Scientist: The target is 50S ribosomal protein L14e from Nitrososphaerota: MAEVGRIVVKVAGRDAGLKGVVVNVVGGNRVLVTGPPSLTGLRRRAVNILHILPTQYKIEVKRDASDAEVVKALEESGLIDYMKRRAEISRW

The starting nanobody, numbered sequentially, is: QLQLVESGGGLVQAGGSMRLSCAASRNIAGLLIGWHRQAPGKQRELVAKIFKEYSLEADSVKGRFTISRDNTKNTVYLQMNSLKVEDTAVYYCAAMRPGGDWKYWGQGTQVTVSS

Co-folded model of the target and the binder:
Amino acid sequence: MAEVGRIVVKVAGRDAGLKGVVVNVVGGNRVLVTGPPSLTGLRRRAVNILHILPTQYKIEVKRDASDAEVVKALEESGLIDYMKRRAEISRW
Amino acid sequence: QLQLVESGGGLVQAGGSMRLSCAASRNIAGLLIGWHRQAPGKQRELVAKIFKEYSLEADSVKGRFTISRDNTKNTVYLQMNSLKVEDTAVYYCAAMRPGGDWKYWGQGTQVTVSS
Repeated sequence: MAEVGRIVVKVAGRDAGLKGVVVNVVGGNRVLVTGPPSLTGLRRRAVNILHILPTQYKIEVKRDASDAEVVKALEESGLIDYMKRRAEISRW
Repeated sequence: QLQLVESGGGLVQAGGSMRLSCAASRNIAGLLIGWHRQAPGKQRELVAKIFKEYSLEADSVKGRFTISRDNTKNTVYLQMNSLKVEDTAVYYCAAMRPGGDWKYWGQGTQVTVSS
């Protein structure tokens, strides 16, 4: 589910396992996601929905919220530590 | 190379259930795995995908199909409930390589739902 405020996990590429927040739906099966980079390492950029998976968590942010606004909303939701956890890679 | 082998397909009555399995030749825990299907005359479509504990089923099957995995067996499952004639298709397991494309595919398994 790709909606503004949804916390997602990258599932491909160098960034696999890093979390981000959807801040816009930009068409063409792409969404704008930010970690923000200061928090999770993900820079704000448009990503293909095939390369993300939603988590159970959604925060209240406006469309195109700034990275600072996203951090504040994450703090208010108690999700800062959750965002910092990279999804573990199983070795088997 | 990664080998994927589907099993569990067959004939089932509408309203019935079936579980597909996708066995991998090596550890797939760090890969995105997807179930796709292709009905006669239609384009292949993604039905569900899973990466670690995160999963998503397509809207067309949400509430009826569930993707899951067993890391100890390097196997991904598709549990299909409340089957409809429209679910008749060849079902394929695929793995996405790090570059973001579906590179590794199984041979497919036929699912036929009779009324």

Colleague: Every structure and binding outcome here comes from computation rather than experiment.

Scientist: How does the binder substitution Met96His change predicted binding?

Colleague: It erodes it badly. Met96, in CDR3, rests against target His51, and with histidine the binder has no reliable placement. A flexible, nonpolar chain may fit there better than a polar ring.

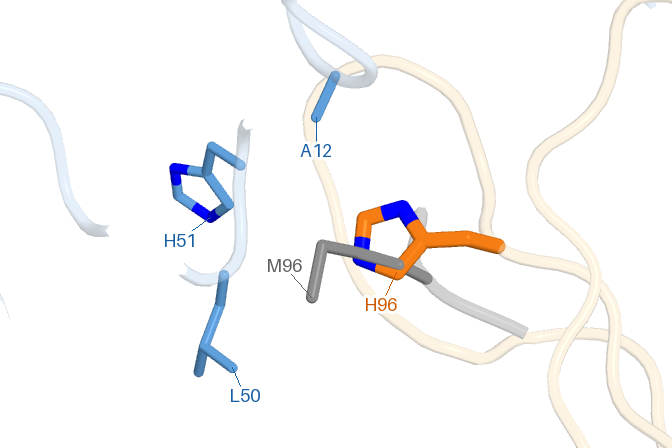
Met96His near target Ala12, Leu50 and His51, with the old side chain gray, the new one orange and target residues blue. Here and below, any dashes link polar atoms that lie close in one sampled model; only those that persist from model to model count as bonds in the text.

Scientist: Does Gly100Phe strengthen, weaken or preserve binding, by your estimate?

Colleague: It weakens it greatly, by this estimate. The backbone of Gly100, in CDR3, hydrogen-bonds to target His51. Phenylalanine leaves the complex uncertain, perhaps because the loop has no room for a ring.

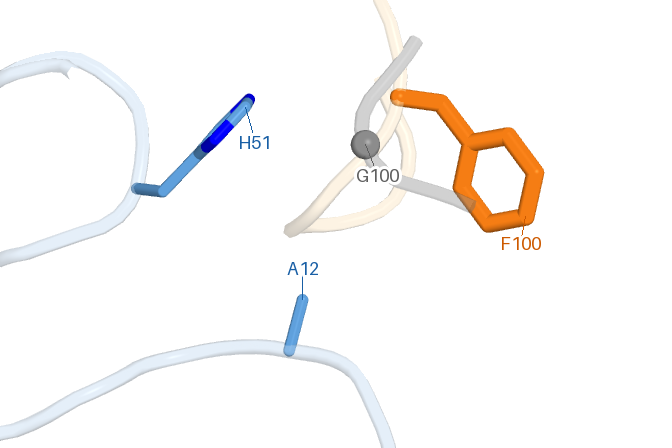
Gly100Phe beside target Ala12 and His51.

Scientist: Would Gly100Lys be expected to bind better or worse than the incumbent, our best design so far?

Colleague: Far worse, again without a dependable pose. A flexible side chain fares badly too, suggesting that the bond to target His51 relies on glycine's small size or backbone freedom.

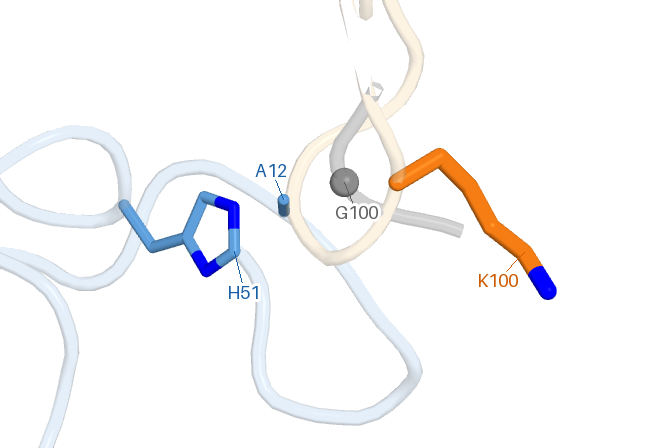
Gly100Lys laid onto the earlier pose, with target Ala12 and His51.

Scientist: True or false: Phe51Tyr weakens predicted binding.

Colleague: True, severely. Phe51, in CDR2, lies against target Val9 and Val11, and the variant cannot be placed with confidence. The added hydroxyl may be costly to bury against those nonpolar residues.

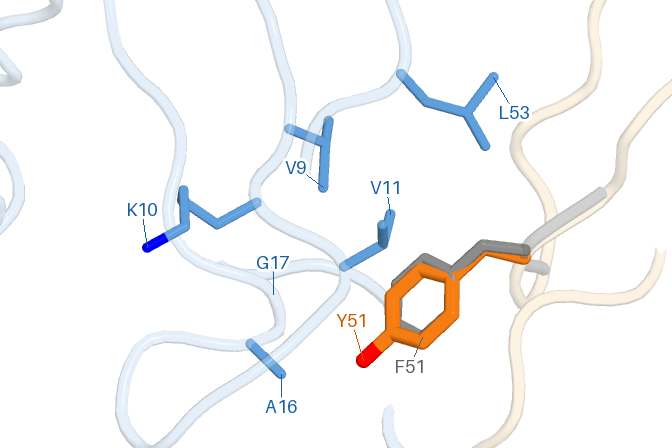
Phe51Tyr among target Val9, Val11 and Leu53.

Scientist: Is Asn27Met bad news for binding?

Colleague: No, the prediction is neutral, so the starting design stays. This CDR1 position trades a glancing contact with target Ser90 for an equally faint one with Trp92.

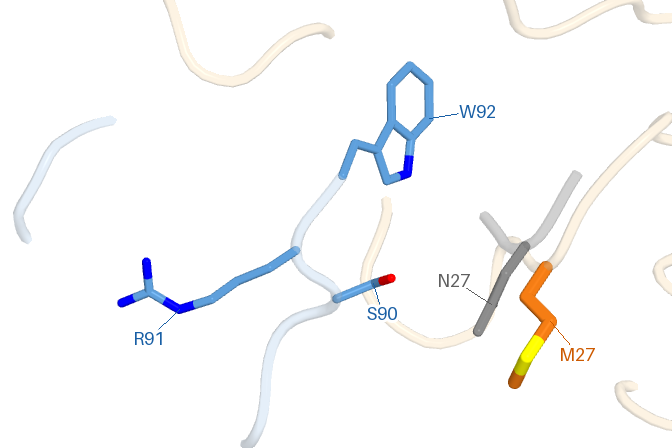
Asn27Met near target Ser90, Arg91 and Trp92.

Scientist: What does Tyr54Lys do to modelled binding?

Colleague: It erodes it sharply. Tyr54, in CDR2, covers target Val9, Leu53 and Thr55, and lysine yields no trustworthy pose. A thin, charged chain probably cannot replace a broad ring on these strands.

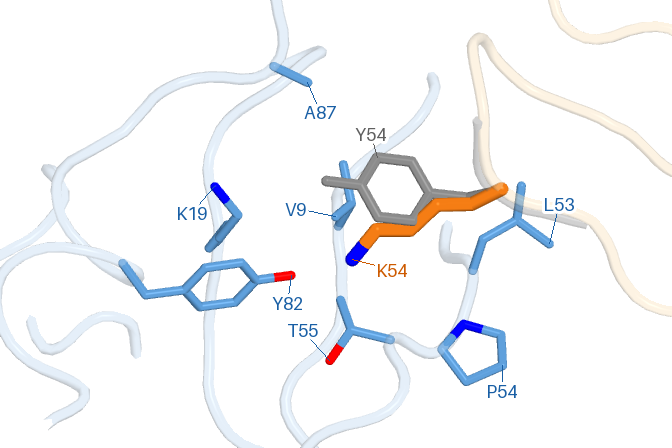
Tyr54Lys laid onto the earlier pose, with target Val9, Leu53 and Thr55.

Scientist: What is your estimate for Leu31Val: stronger, weaker or unchanged?

Colleague: Stronger, as computed, and it becomes the incumbent. Leu31, in CDR1, has no consistent target contact, whereas valine meets target Trp92. The shorter, branched side chain may seat that ring better.

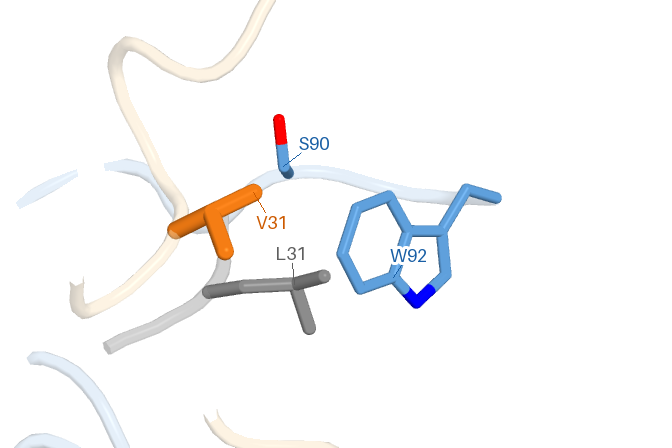
Leu31Val with target Ser90 and Trp92.

Scientist: Does adding Gly30Gln make a better or worse binder than that incumbent?

Colleague: Worse, in the prediction. This CDR1 position keeps its backbone bond with target Ser90, while glutamine hydrogen-bonds to Glu88 and lies along Glu88, Ile89 and Ser90. But binder Lys52 loses its hold on target Glu88, so the new contacts may come at a neighbour's expense.

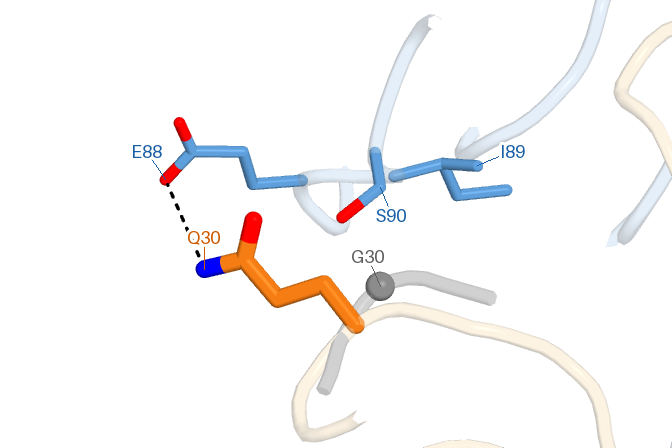
Gly30Gln alongside target Glu88, Ile89 and Ser90.

Scientist: True or false: Trp102Phe makes a weaker binder.

Colleague: False, predicted binding strengthens, and the substitution is kept. Trp102, in CDR3, makes no lasting contact, and phenylalanine only grazes target Leu50. However, binder Leu32 now reaches target Leu53 and binder Met96 reaches target Leu50, so the smaller ring may let the surfaces settle closer.

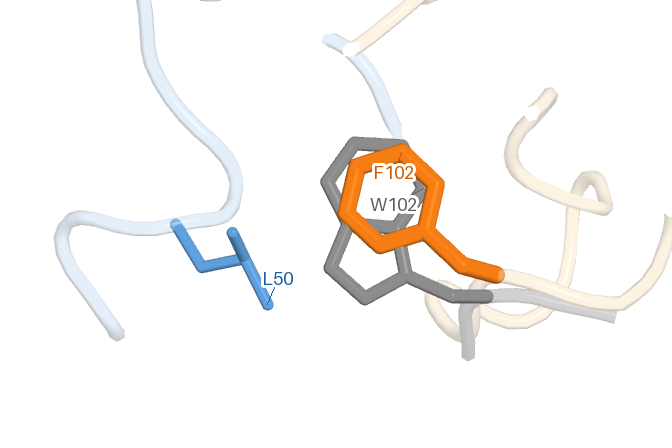
Trp102Phe near target Leu50.

Scientist: Does Leu32Tyr spell trouble?

Colleague: Yes, modelled binding suffers heavily. Tyrosine keeps this CDR1 position's contacts with target Val11 and Leu53 and adds a hydrogen bond to the target's Leu50 backbone. Binder Lys49 loses its own bond there, which suggests that the ring and hydroxyl displace a better partner.

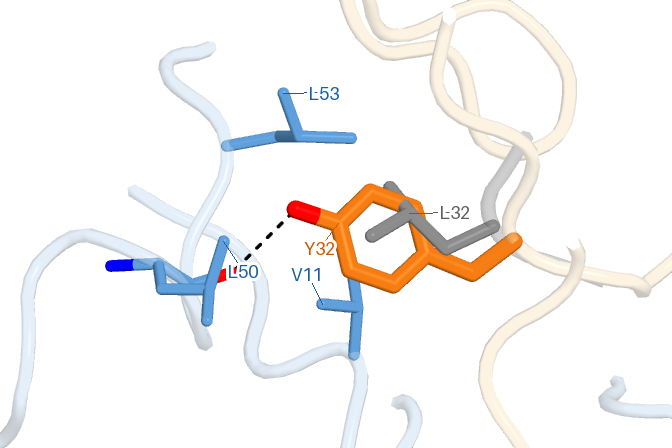
Leu32Tyr with target Val11, Leu50 and Leu53.

Scientist: How does Phe102Asn affect predicted binding?

Colleague: It cuts it steeply. The light touch on target Leu50 goes, binder Leu32 leaves target Leu53, and binder Lys49 loses its bonds to the backbone of target Ile49 and Ile52. Binder Arg97 gains a hold on target Trp92, apparently too little to compensate. Phenylalanine probably supports the surrounding interface.

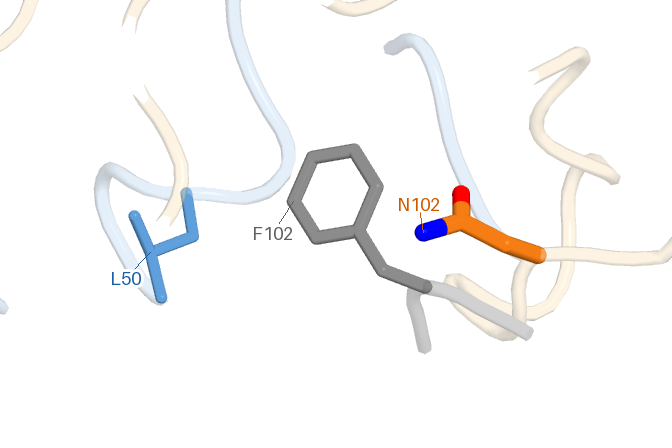
Phe102Asn near target Leu50.

Scientist: Would you expect Lys52Leu to strengthen, weaken or preserve binding?

Colleague: Preserve it, by this estimate, so the incumbent stands. This CDR2 position gives up its contact and hydrogen bond with target Glu88 and leans on Ala87 instead, while binder Pro98 meets target Trp92. The changes seem to cancel.

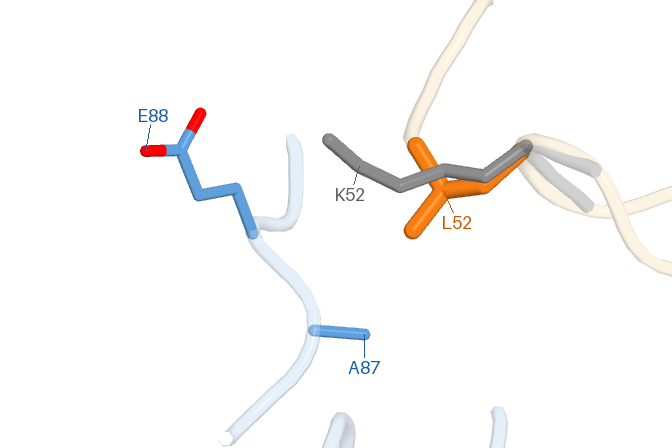
Lys52Leu beside target Ala87 and Glu88.

Scientist: Is Leu32Trp better or worse than the incumbent?

Colleague: Its predicted binding is far worse. Leucine fits against target Val11 and Leu53, while tryptophan gives no convincing pose. Together with the tyrosine round, this suggests a space too tight for aromatic rings.

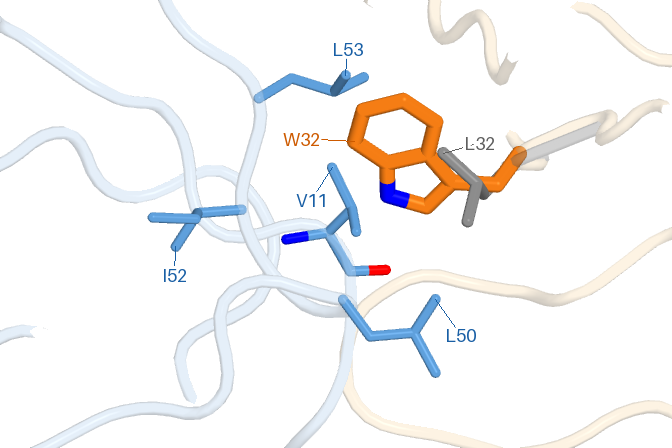
Leu32Trp laid onto the earlier pose, with target Val11, Leu50, Ile52 and Leu53.

Scientist: True or false: Phe51Leu weakens binding.

Colleague: False, it is predicted to bind far more strongly and becomes the incumbent. Phenylalanine by now touches target Val9, Val11, Leu53, Ala87 and Ile89, of which leucine keeps only Val11 and Ile89. Elsewhere, binder Pro98 gains contact with target Arg91 and Trp92, while binder Gly30 loses a hydrogen bond to target Ser90, though their backbones remain bonded. The smaller side chain may help the target's tail settle against CDR3, but the contacts alone hardly explain so large a gain.

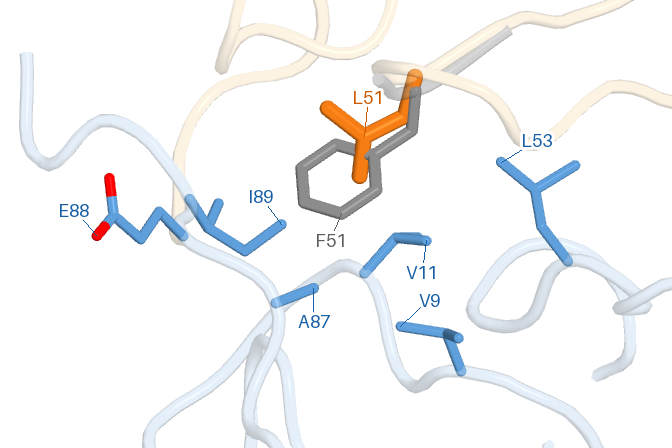
Phe51Leu among target Val9, Val11, Leu53, Ala87 and Ile89.

Scientist: Is Gly100Leu bad news?

Colleague: Yes, computed binding drops a long way. The backbone bond to target His51 disappears, binder Met96 parts from target Leu50 and His51, and binder Lys52 loses its bond to target Glu88. Once more, a bulky side chain here seems to dislodge the loop.

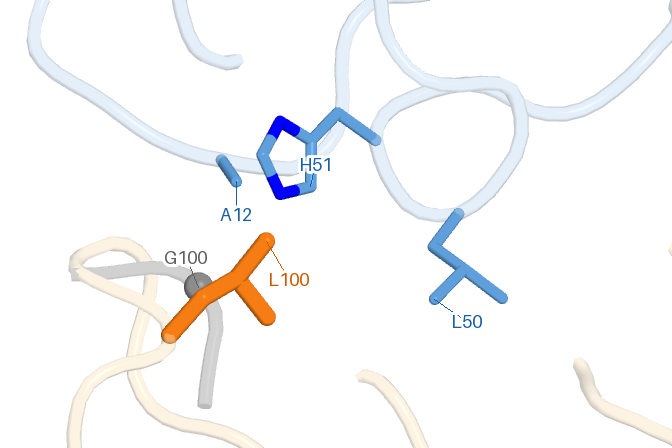
Gly100Leu with target Ala12, Leu50 and His51.

Scientist: Briefly, how does Lys49Ser change binding?

Colleague: It greatly erodes predicted binding. Lys49, in CDR2, hydrogen-bonds to the backbone of target Ile49, Leu50 and Ile52 and lies against Leu53. Serine instead touches target Pro54, in a different pose. It is presumably too short to reach the carbonyls that lysine's amino group engages.

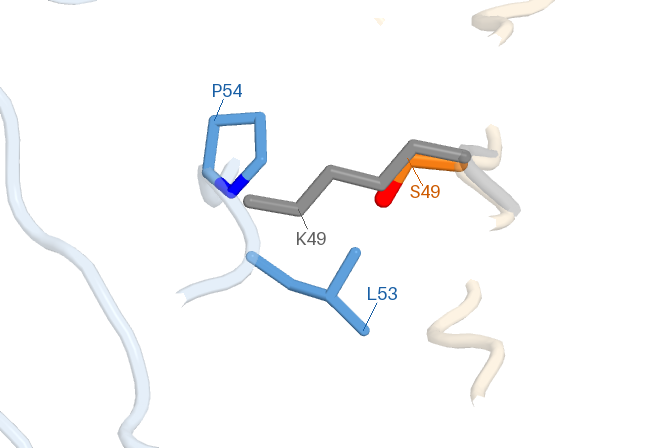
Lys49Ser with the old binder laid onto the new pose, near target Leu53 and Pro54.

Scientist: And your estimate for Tyr54Glu: stronger, weaker or the same?

Colleague: Much weaker, as modelled. Glutamate retains target Leu53 and Thr55 but loses Val9. New contacts from binder Leu51 to target Leu53 and binder Phe102 to target Leu50 do not rescue it. Both charges fare poorly, so this patch probably prefers an uncharged ring.

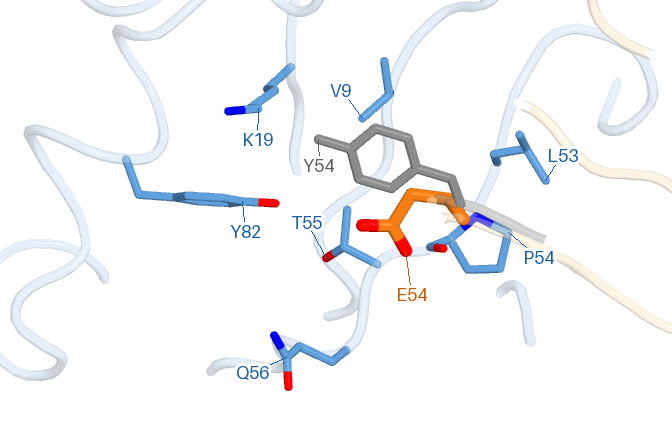
Tyr54Glu with target Val9, Leu53 and Thr55.

Scientist: Would Ile50Gln bind better or worse than the incumbent?

Colleague: Neither; the prediction is about the same, and isoleucine stays. Either side chain at this CDR2 position merely brushes target Leu53, which may explain the tolerance.

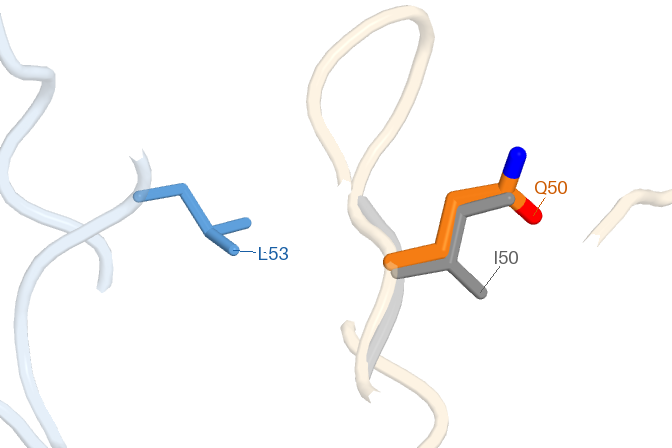
Ile50Gln near target Leu53.

Scientist: True or false: Leu32Val weakens binding.

Colleague: False, predicted binding barely shifts, and the incumbent remains. Valine keeps the contact with target Val11, although binder Lys52 loses its bond to target Glu88. A compact aliphatic residue appears sufficient here.

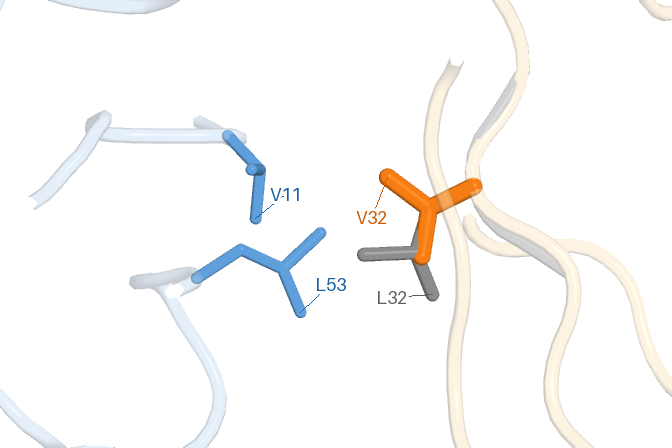
Leu32Val beside target Val11 and Leu53.

Scientist: Which design ranks best overall?

Colleague: Leu31Val/Phe51Leu/Trp102Phe, which has a confidently modelled interface and is predicted to bind far better than the start: QLQLVESGGGLVQAGGSMRLSCAASRNIAGVLIGWHRQAPGKQRELVAKILKEYSLEADSVKGRFTISRDNTKNTVYLQMNSLKVEDTAVYYCAAMRPGGDFKYWGQGTQVTVSS

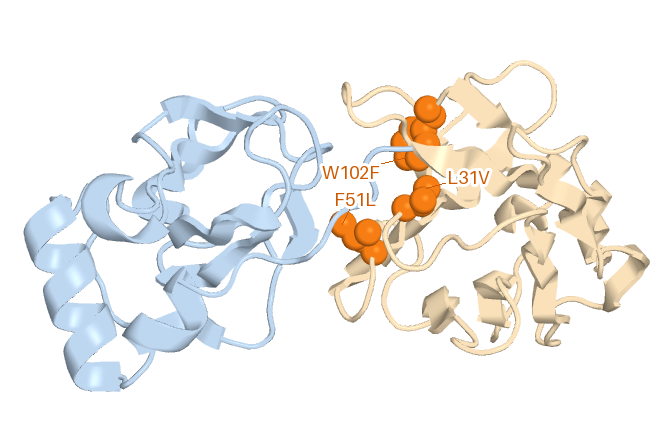
The final complex, with the target pale blue, the binder pale orange and the Leu31Val/Phe51Leu/Trp102Phe side chains as orange spheres.

Scientist: So what does this target want from a binder?

Colleague: The predictions favor Lys49 reaching the target backbone at Ile49, Leu50 and Ile52, and Tyr54 covering target Val9, Leu53 and Thr55. In CDR3, they favor flexible Met96 and unencumbered Gly100 at target His51, with Pro98 bonding to target Gly13 through the backbone.

Around that core, they favor nonpolar side chains of modest size: Leu51 against target Val11 and Ile89, leucine or valine at binder position 32, Val31 against target Trp92, and phenylalanine at binder position 102. Binder positions 27, 50 and 52 tolerate the substitutions tried.

On the binder, they argue against large rings at 32, tyrosine at 51, charge at 54, serine at 49, histidine at 96, asparagine at 102, and added bulk at Gly30 or Gly100. An extra hydrogen bond is not favored when it displaces an existing one.